A binder for this site on the thiamine-binding protein domain-containing protein from Schaalia cardiffensis has to satisfy a largely helical surface where acidic side chains lie among a few basic ones and small hydrophobic patches. Covering those patches risks stripping water from the charges beside them, which then need partners.

The target sequence: MLLAFAVAPTTTSSAEGAVTSAVARAVKIVRESGLPYETTSMFTTIEGEWDEVMSVVKAATDAVAEVSPRVSLVMKADIRAGRSDEMHGKLERLESAIAELG

The starting antibody Fv: VH: EVQLVESGGGLVQPGGSLRLSCAASGFTFDDYYMHWVRQSPGKGLEWVARILPSSGSTRYADSVKGRFTISADTSKNTAYLQMNSLRAEDTAIYYCSRSDPFSANILEYWGQGTLVTVSS VL: DIQMTQSPILLSASVGDRVTITCRASQDISDFLAWYQQRTNGSPRLLIYSASTLQSGVPSRFSGSRSGTDFTLTISSLQPEDEADYYCQQALFTLPTFGAGTKVEIK

Co-folded model of the target and the binder:
Amino acid sequence: MLLAFAVAPTTTSSAEGAVTSAVARAVKIVRESGLPYETTSMFTTIEGEWDEVMSVVKAATDAVAEVSPRVSLVMKADIRAGRSDEMHGKLERLESAIAELG
Amino acid sequence: EVQLVESGGGLVQPGGSLRLSCAASGFTFDDYYMHWVRQSPGKGLEWVARILPSSGSTRYADSVKGRFTISADTSKNTAYLQMNSLRAEDTAIYYCSRSDPFSANILEYWGQGTLVTVSS
Amino acid sequence: DIQMTQSPILLSASVGDRVTITCRASQDISDFLAWYQQRTNGSPRLLIYSASTLQSGVPSRFSGSRSGTDFTLTISSLQPEDEADYYCQQALFTLPTFGAGTKVEIK
């Protein structure tokens, strides 16, 4: 499956250094997960089996929750049975469709 | 009653090959992760590889990547570990283990183990 | 790159004692930690998963806890059958890693 997610503190009275450290721990969890990932300005996308992806999201969320009593989590999943390498396959299909318009 | 029975261990020379089998019973084989974990006196417990038979998804430890291949035959409810280019540091008891598809790295059930000795 | 540091390496205690084993993860793994027991000549057996959840069939004298990246396995009243090696394992990442083990001996 592909999952795009963003996790952020919604309120903070914590020191700015503590917030930055918690966000860094969440980013490190994704990078160390062993799953294919891409990070944009708004979202991080990861690819894997359901349990693998959701465990990483939970751990990233927990890291932010340590410095914020309220956390915003937004997710979008693309789930297809028996498919892999979807992170790049979607881009190739889209580029092919764009080329056909021309 | 979940049962996992490993076989195929033995003595092999460095550079040699060996294939381990894990015969599974008591559960729907396709729906669970199957793992290989090895144990040696010098390194303790070391996770080796896993497969989810329903998707064919595999993962490998860096120490075995490129040399070992995990596979499954769903018609025989059996997982395999093909070990090539064996080294002395691969000497260990090899266990197969099962985990739930919602908890891939929680090793719920373990077999009795099979000994692999790599020695000249 | 996740290292699991287990202590002590060897623990000697009497029947009825409270026993505590610790495990530290080299980075944040949330509550994705498991504990295993291995008796002499036996296979590993799952005791605890998700840091504190007791596996079915495991006696209630076993418990687990988490504080940040520090995890603790506790046996509230040591029994003779608890003489074994104990291992922690991080269960978050695709490359699971184990601690080096703690041997618990009965005096």

Every structure here is a prediction, and every change in binding is a computational estimate rather than a measurement. Numbering runs sequentially along each chain. Binder residues are marked VH or VL, and unmarked residues belong to the target.

At the start, VH faces the acidic stretch of E49, D51 and E52, forming salt bridges to E52 through VH R50 and VH R59. VL covers the helical surface around I29, S55 and A59, with salt bridges to R25, K58 and E66. Each variant is compared with the parent sequence, the best design up to that point.

The first variant combines VH L52N, VH R59S and VL F93L, and is predicted to impair binding severely. No reliable pose emerges, so only the old contacts can guide an explanation. In CDR-H2, VH L52 packs against E49 and VH R59 pairs with E52, while VL F93 in CDR-L3 lies against I29, E32 and S33. Losing a charge and shrinking an aromatic side chain could both be costly. The parent sequence stays.

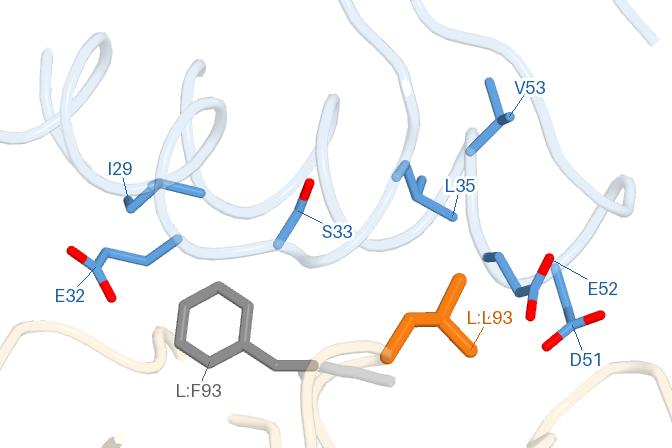
VL F93L near target I29, E32 and S33, with the variant laid onto the earlier pose, the old side chain gray, the new one orange and target residues blue. Each close-up shows one of several predicted models, with close polar atoms joined by dashes; the text follows the consensus of the predictions, so the two can differ.

VH S57T, VH F102G and VL T94L together are predicted to improve binding. VH T57 keeps the packing on E49 and adds a hydrogen bond to it. In CDR-H3, VH G102 gives up packing on W50, but its backbone bonds to D51, a role that VH A104 loses. VL L94 retains the backbone-to-backbone bond with S33 and the contact with G34, although the threonine's side-chain bond and L35 contact go. Better polar contacts to the acidic stretch may outweigh those losses. All three mutations enter the parent sequence.

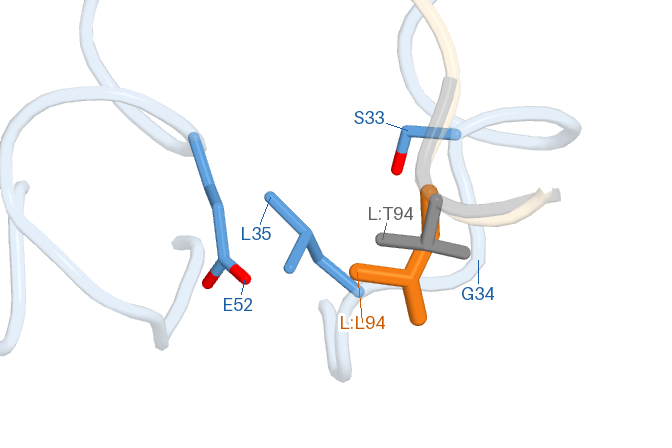
VL T94L beside target S33, G34, L35 and E52.

With VH S55G, VH A104P and VL L94I, predicted binding is essentially unchanged. VH P104 packs on D51, which alanine only grazed, and VL I94 adds L35 and E52 to its contacts. However, VH G55 cannot make the serine's hydrogen bond to E49, and VH L52 slips off that residue too. Gains and losses may cancel, and none of the mutations is kept.

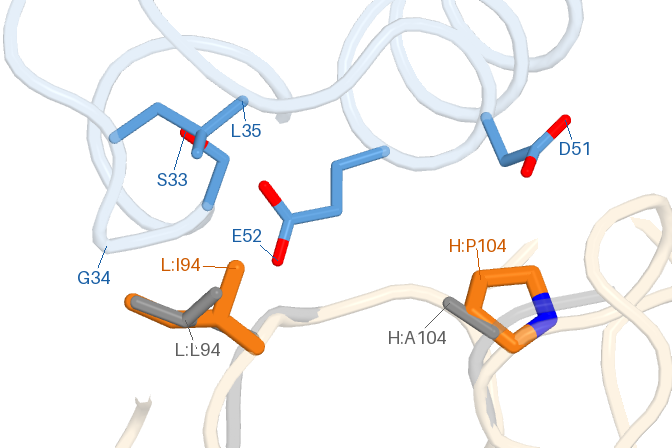
VL L94I and VH A104P with target S33, G34, L35, D51 and E52.

A variant carrying VH L52N, VH R59Y and VL D28V is predicted to impair binding sharply. Its placement is uncertain. Tyrosine cannot reproduce the salt bridge to E52, and asparagine replaces the leucine lying on E49. In CDR-L1, valine would relieve the like-charge approach of VL D28 to E66, but it also forfeits the salt bridge to R25. The variant is dropped.

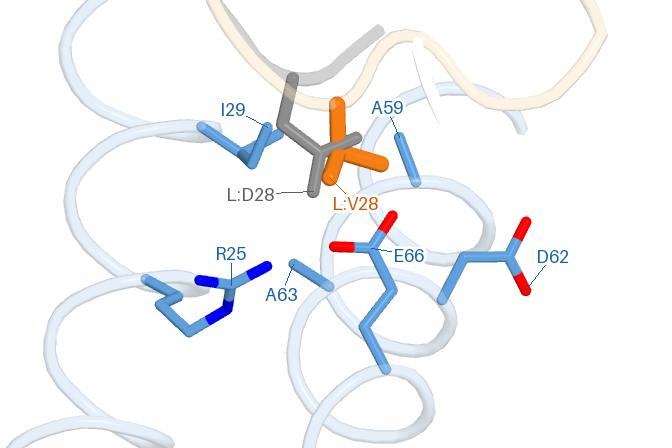
VL D28V among target R25, I29, D62 and E66.

Pairing VH R50E with VL F93Y is also predicted to impair binding greatly. The model finds no convincing arrangement. VH R50E puts a negative charge where arginine paired with E52, so repulsion is a likely cause. The hydroxyl added at VL 93 might also fit poorly near I29, but this pair cannot show that. Neither is retained.

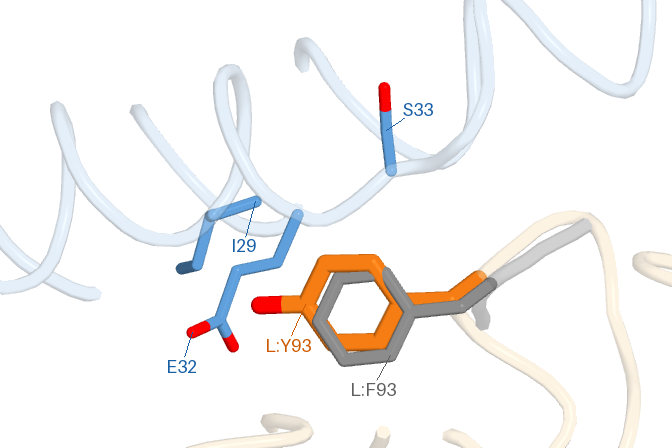
VL F93Y by target I29, E32 and S33, with the variant placed on the earlier pose.

VH R59E, VH A104V and VL L94K are predicted to impair binding heavily. Here the other arginine partner of E52 has its charge reversed, and the pose is again unreliable. Valine enlarges a residue that only brushed D51 and E52, while lysine brings a charge to the contact with G34. Any help from that lysine appears insufficient, and the parent sequence stands.

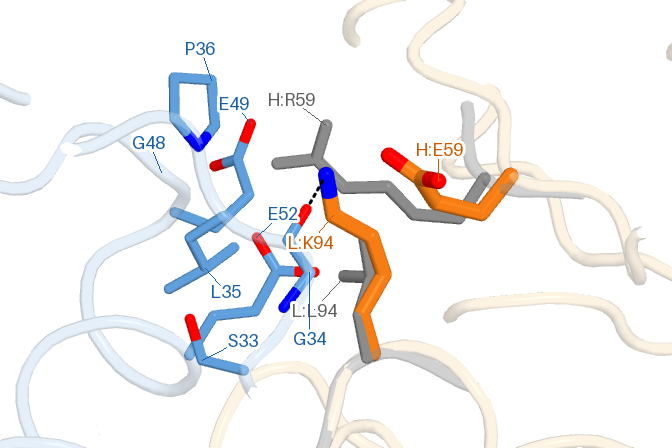
VL L94K and VH R59E near target S33, G34, E49 and E52.

Three CDR-H3 mutations, VH P101E, VH A104F and VH I106V, are predicted to improve binding. VH F104 packs against D51 and E52, which alanine hardly reached, and a broad ring can cover the carbon portions of such side chains. VH 101 only skims D51 before and after, and VH 106 has no lasting contact in either form. The phenylalanine is the most visible explanation, though the others could shape the loop. All three are carried forward.

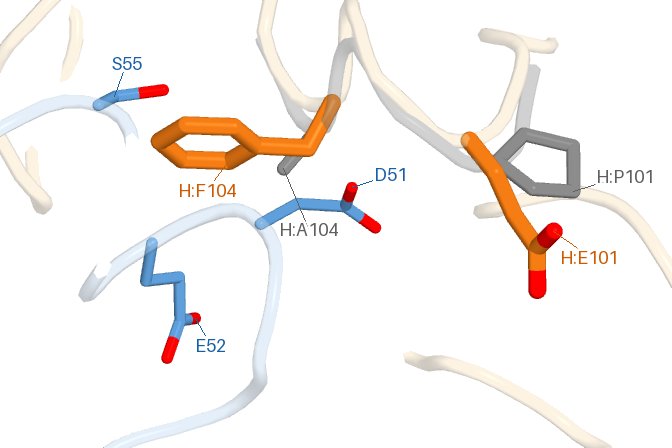
VH A104F and VH P101E with target D51, E52 and S55.

For VH Y33W, VH L52V and VL L92N, the model predicts greatly impaired binding. It gives no dependable pose. VH Y33 in CDR-H1 packs on D51 and hydrogen bonds to it, a geometry that the bulkier tryptophan may not match. VL N92 is polar where leucine covered S55 and A59. VH L52 only grazes E49 in this parent sequence, so shortening it removes little direct contact. The set is discarded.

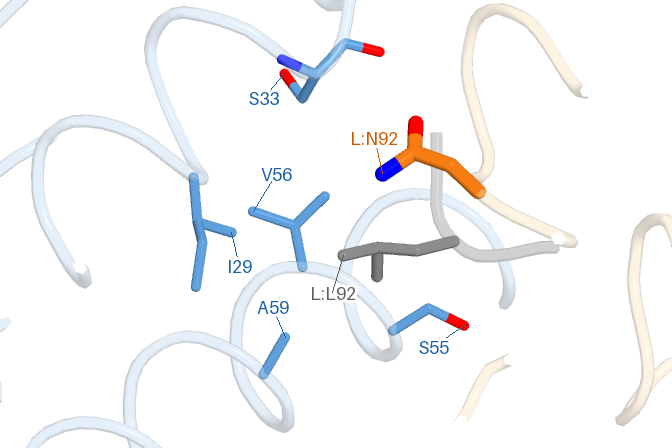
VL L92N near target I29, S55, V56 and A59, with the variant overlaid on the earlier pose.

Restoring two starting residues through VH F104A and VL L94T is predicted to impair binding strongly. The complex cannot be placed with confidence. Alanine removes the ring from D51 and E52, and threonine replaces a leucine that now reaches G34, L35 and E52. Both residues were compatible with the starting interface, so their effect seems to depend on the changes made since. The reversions are not kept.

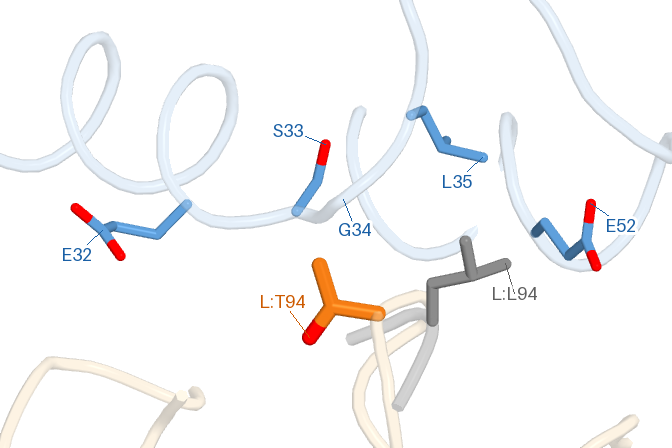
VL L94T beside target S33, G34, L35 and E52, with the variant set on the earlier pose.

VL F32L with VL F93I is predicted to impair binding by a wide margin. VL F32 in CDR-L1 packs on S55 and K58, whereas leucine just brushes S55 and A59. VL I93 keeps E32 and S33 but misses I29. VL D28 also loses its packing on R25 and I29, and VL L92 leaves S55, although VL D1 gains a backbone hydrogen bond to E32. The smaller side chains appear to loosen the fit across the helices, and both phenylalanines stay.

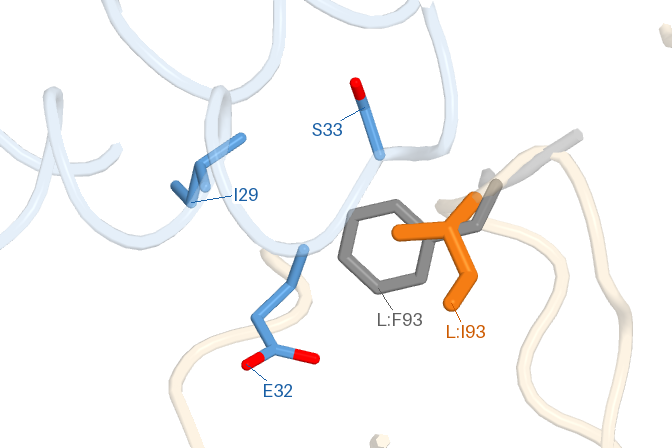
VL F93I with target I29, E32 and S33.

The combination of VH Y33H and VL L92F is predicted to impair binding substantially. VH H33 bonds to and packs on E49 instead of D51, while VH S55 and VH T57 lose their hydrogen bonds to E49. VL F92 keeps A59 but trades S55 for I29, and VL Q27 comes away from E32. The new contacts seem to displace existing ones. The parent sequence is unchanged.

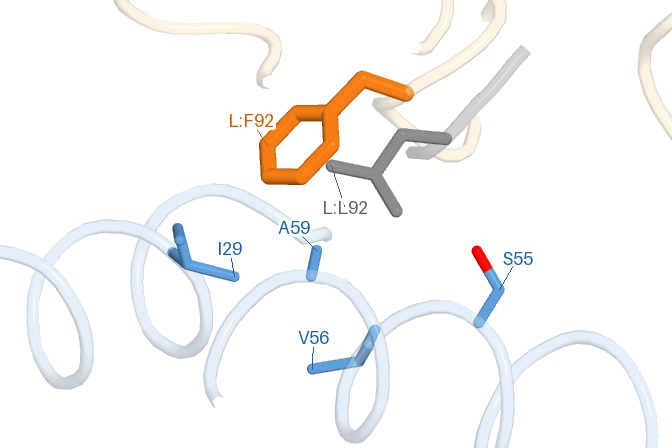
VL L92F among target I29, S55, V56 and A59.

Introducing VH T57H, VH F104L and VL L94M is predicted to impair binding severely. VH H57 still packs on E49, but its hydrogen bond is gone, as is that of VH S55. VH L104 retains D51 and E52, while VL M94 holds S33 and G34 but loses L35 and E52. Elsewhere, VL Q27 gains a bond to E32 and VL D28 stops packing on R25. A poorer hold on E49 and E52 may be responsible, and the variant is set aside.

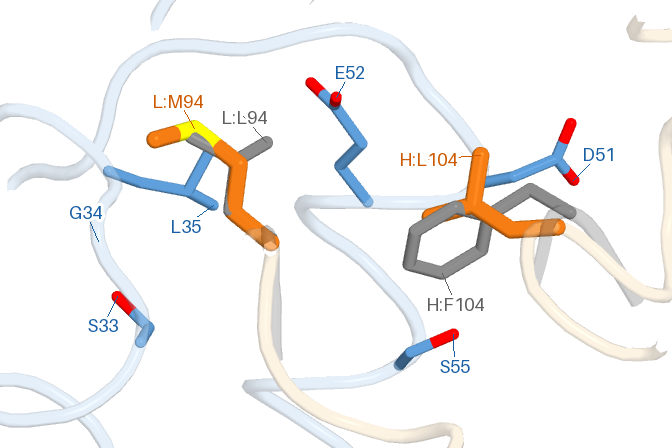
VL L94M and VH F104L near target G34, L35, D51 and E52.

VH P53L and VL L95R are predicted to improve binding. The contacts do little to explain this: VH 53 in CDR-H2 stays clear of the target, and VL R95 in CDR-L3 only grazes G34, where leucine had no stable contact. A change in loop shape or added positive charge facing an acidic target might contribute. Both join the parent sequence.

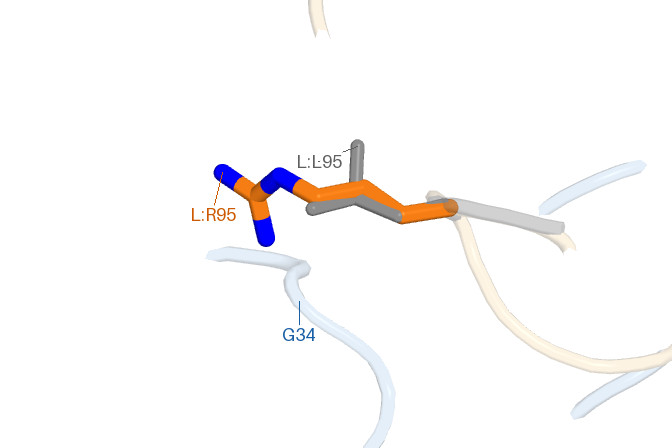
VL L95R beside target G34.

Together, VH F104L and VL F93N are predicted to impair binding drastically. No trustworthy pose remains. Leucine offers D51 and E52 less surface than phenylalanine does, and asparagine is small and polar where a ring covered I29, E32 and S33. Either loss could matter, and neither mutation is adopted.

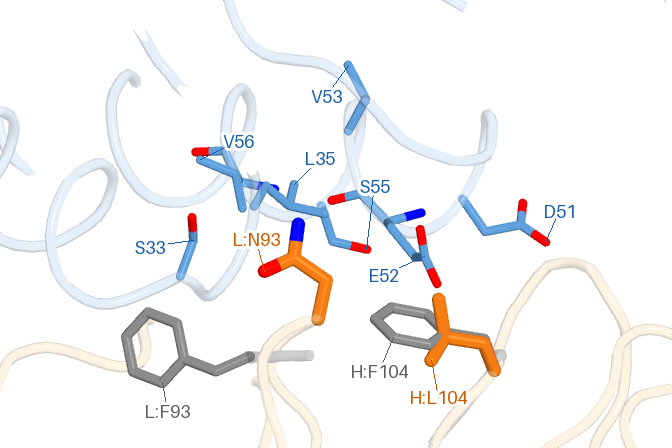
VL F93N and VH F104L near target S33, D51, E52 and S55, with the variant laid onto the earlier pose.

A large impairment of binding is predicted for VH R50W with VH S55I. The binding geometry is unresolved. Tryptophan adds bulk but cannot form a salt bridge to E52, and isoleucine puts a hydrophobic group where serine now only skirts E49. Both leave acidic residues facing a less polar surface, and the parent sequence holds.

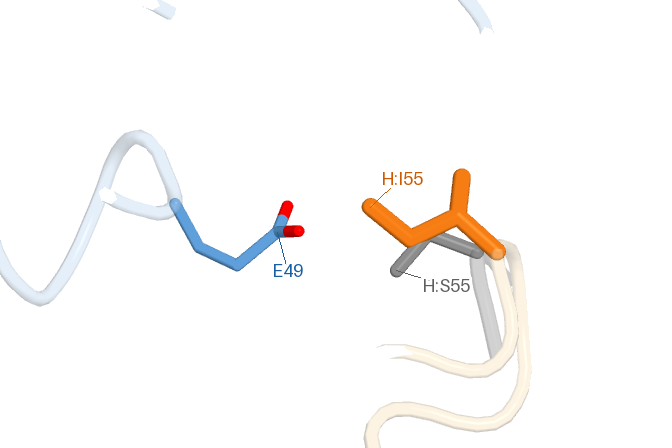
VH S55I by target E49, with the variant placed on the earlier pose.

VH R50N, VL F93W and VL R95S are predicted to impair binding greatly. The model again settles on no clear pose. Asparagine is polar but lacks the reach and charge that pair VH R50 with E52. Tryptophan may crowd I29, E32 and S33, and serine removes the arginine near G34. None is carried forward.

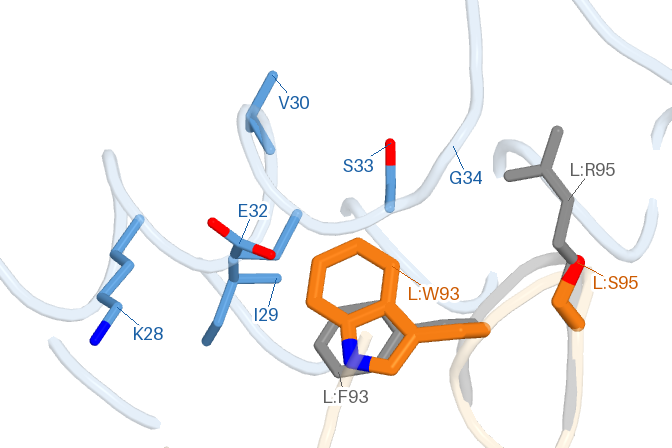
VL F93W and VL R95S near target I29, E32, S33 and G34, with the variant overlaid on the earlier pose.

The pair VH R59I and VL L92I is predicted to impair binding sharply. Its pose is undetermined. VL I92 remains hydrophobic, although branching nearer the backbone may alter the fit on S55 and A59. VH I59 cannot pair with E52, a loss shared by every replacement tried there. The variant is rejected.

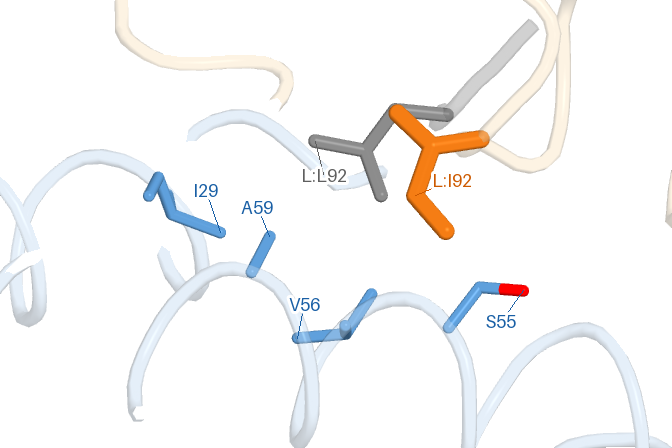
VL L92I among target I29, S55, V56 and A59, with the variant set on the earlier pose.

VH G102R with VL L94W is predicted to impair binding. VH R102 makes no steady contact despite the nearby acids, and the glycine's backbone bond to D51 disappears. VL W94 bonds to the backbone of S33 and G34 and packs on L35 and E52, but lacks the backbone-to-backbone link. VL F93 gains V56, while VH T57 loses its bond to E49 and VL Q27 leaves K28. The extra bulk may disturb more than it adds, so the parent sequence stays.

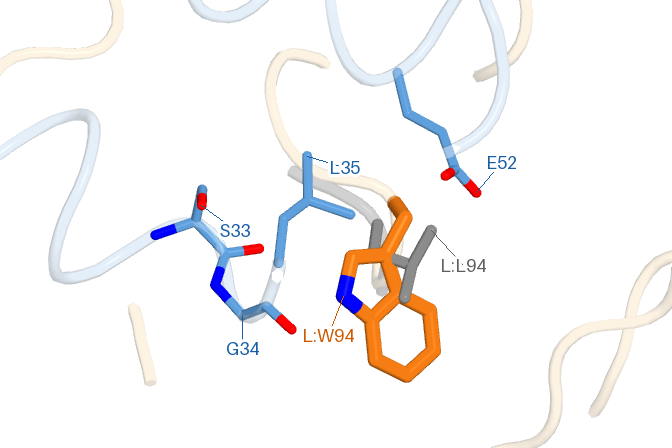
VL L94W with target S33, G34, L35 and E52, and the old binder laid onto the new pose.

The best design carries VH P53L, S57T, P101E, F102G, A104F and I106V, with VL T94L and L95R. It is predicted to bind far better than the starting design, with a confidently modelled interface.

Its sequence: VH: EVQLVESGGGLVQPGGSLRLSCAASGFTFDDYYMHWVRQSPGKGLEWVARILLSSGTTRYADSVKGRFTISADTSKNTAYLQMNSLRAEDTAIYYCSRSDEGSFNVLEYWGQGTLVTVSS VL: DIQMTQSPILLSASVGDRVTITCRASQDISDFLAWYQQRTNGSPRLLIYSASTLQSGVPSRFSGSRSGTDFTLTISSLQPEDEADYYCQQALFLRPTFGAGTKVEIK

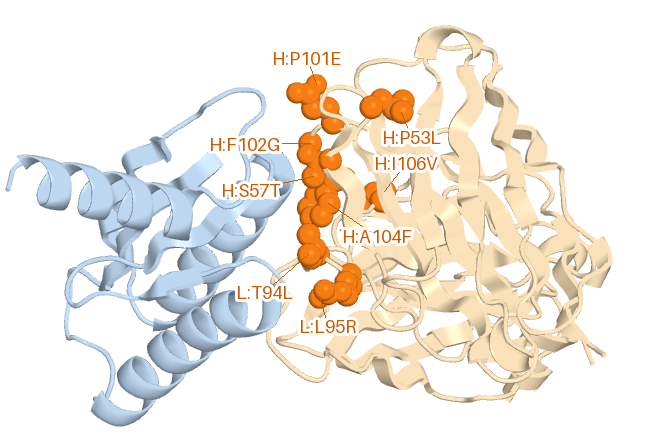
The whole final complex, with the target pale blue, the binder pale orange and side chains that differ from the start as orange spheres.

Since every variant changes several residues, the preferences at single positions are inferences. On the acidic stretch, the predictions favor arginines at VH 50 and VH 59 for E52, tyrosine at VH 33 for D51, and threonine at VH 57 for E49, with VH L52 packing alongside. They also favor glycine at VH 102, whose backbone reaches D51, and phenylalanine at VH 104 over D51 and E52.

On the helices, they favor phenylalanines at VL 32 and VL 93 and leucine at VL 92, flanked by VL D28 pairing with R25, VL S30 bonding to D62 and framework VL R66 pairing with E66. VL 94 suits leucine, or perhaps isoleucine, with its backbone bonded to S33. The changes to avoid, by these predictions, are neutralizing or reversing the arginines at E52, changing the size or polarity of the residues covering the helices, and adding bulk at the expense of hydrogen bonds to E49 and D51.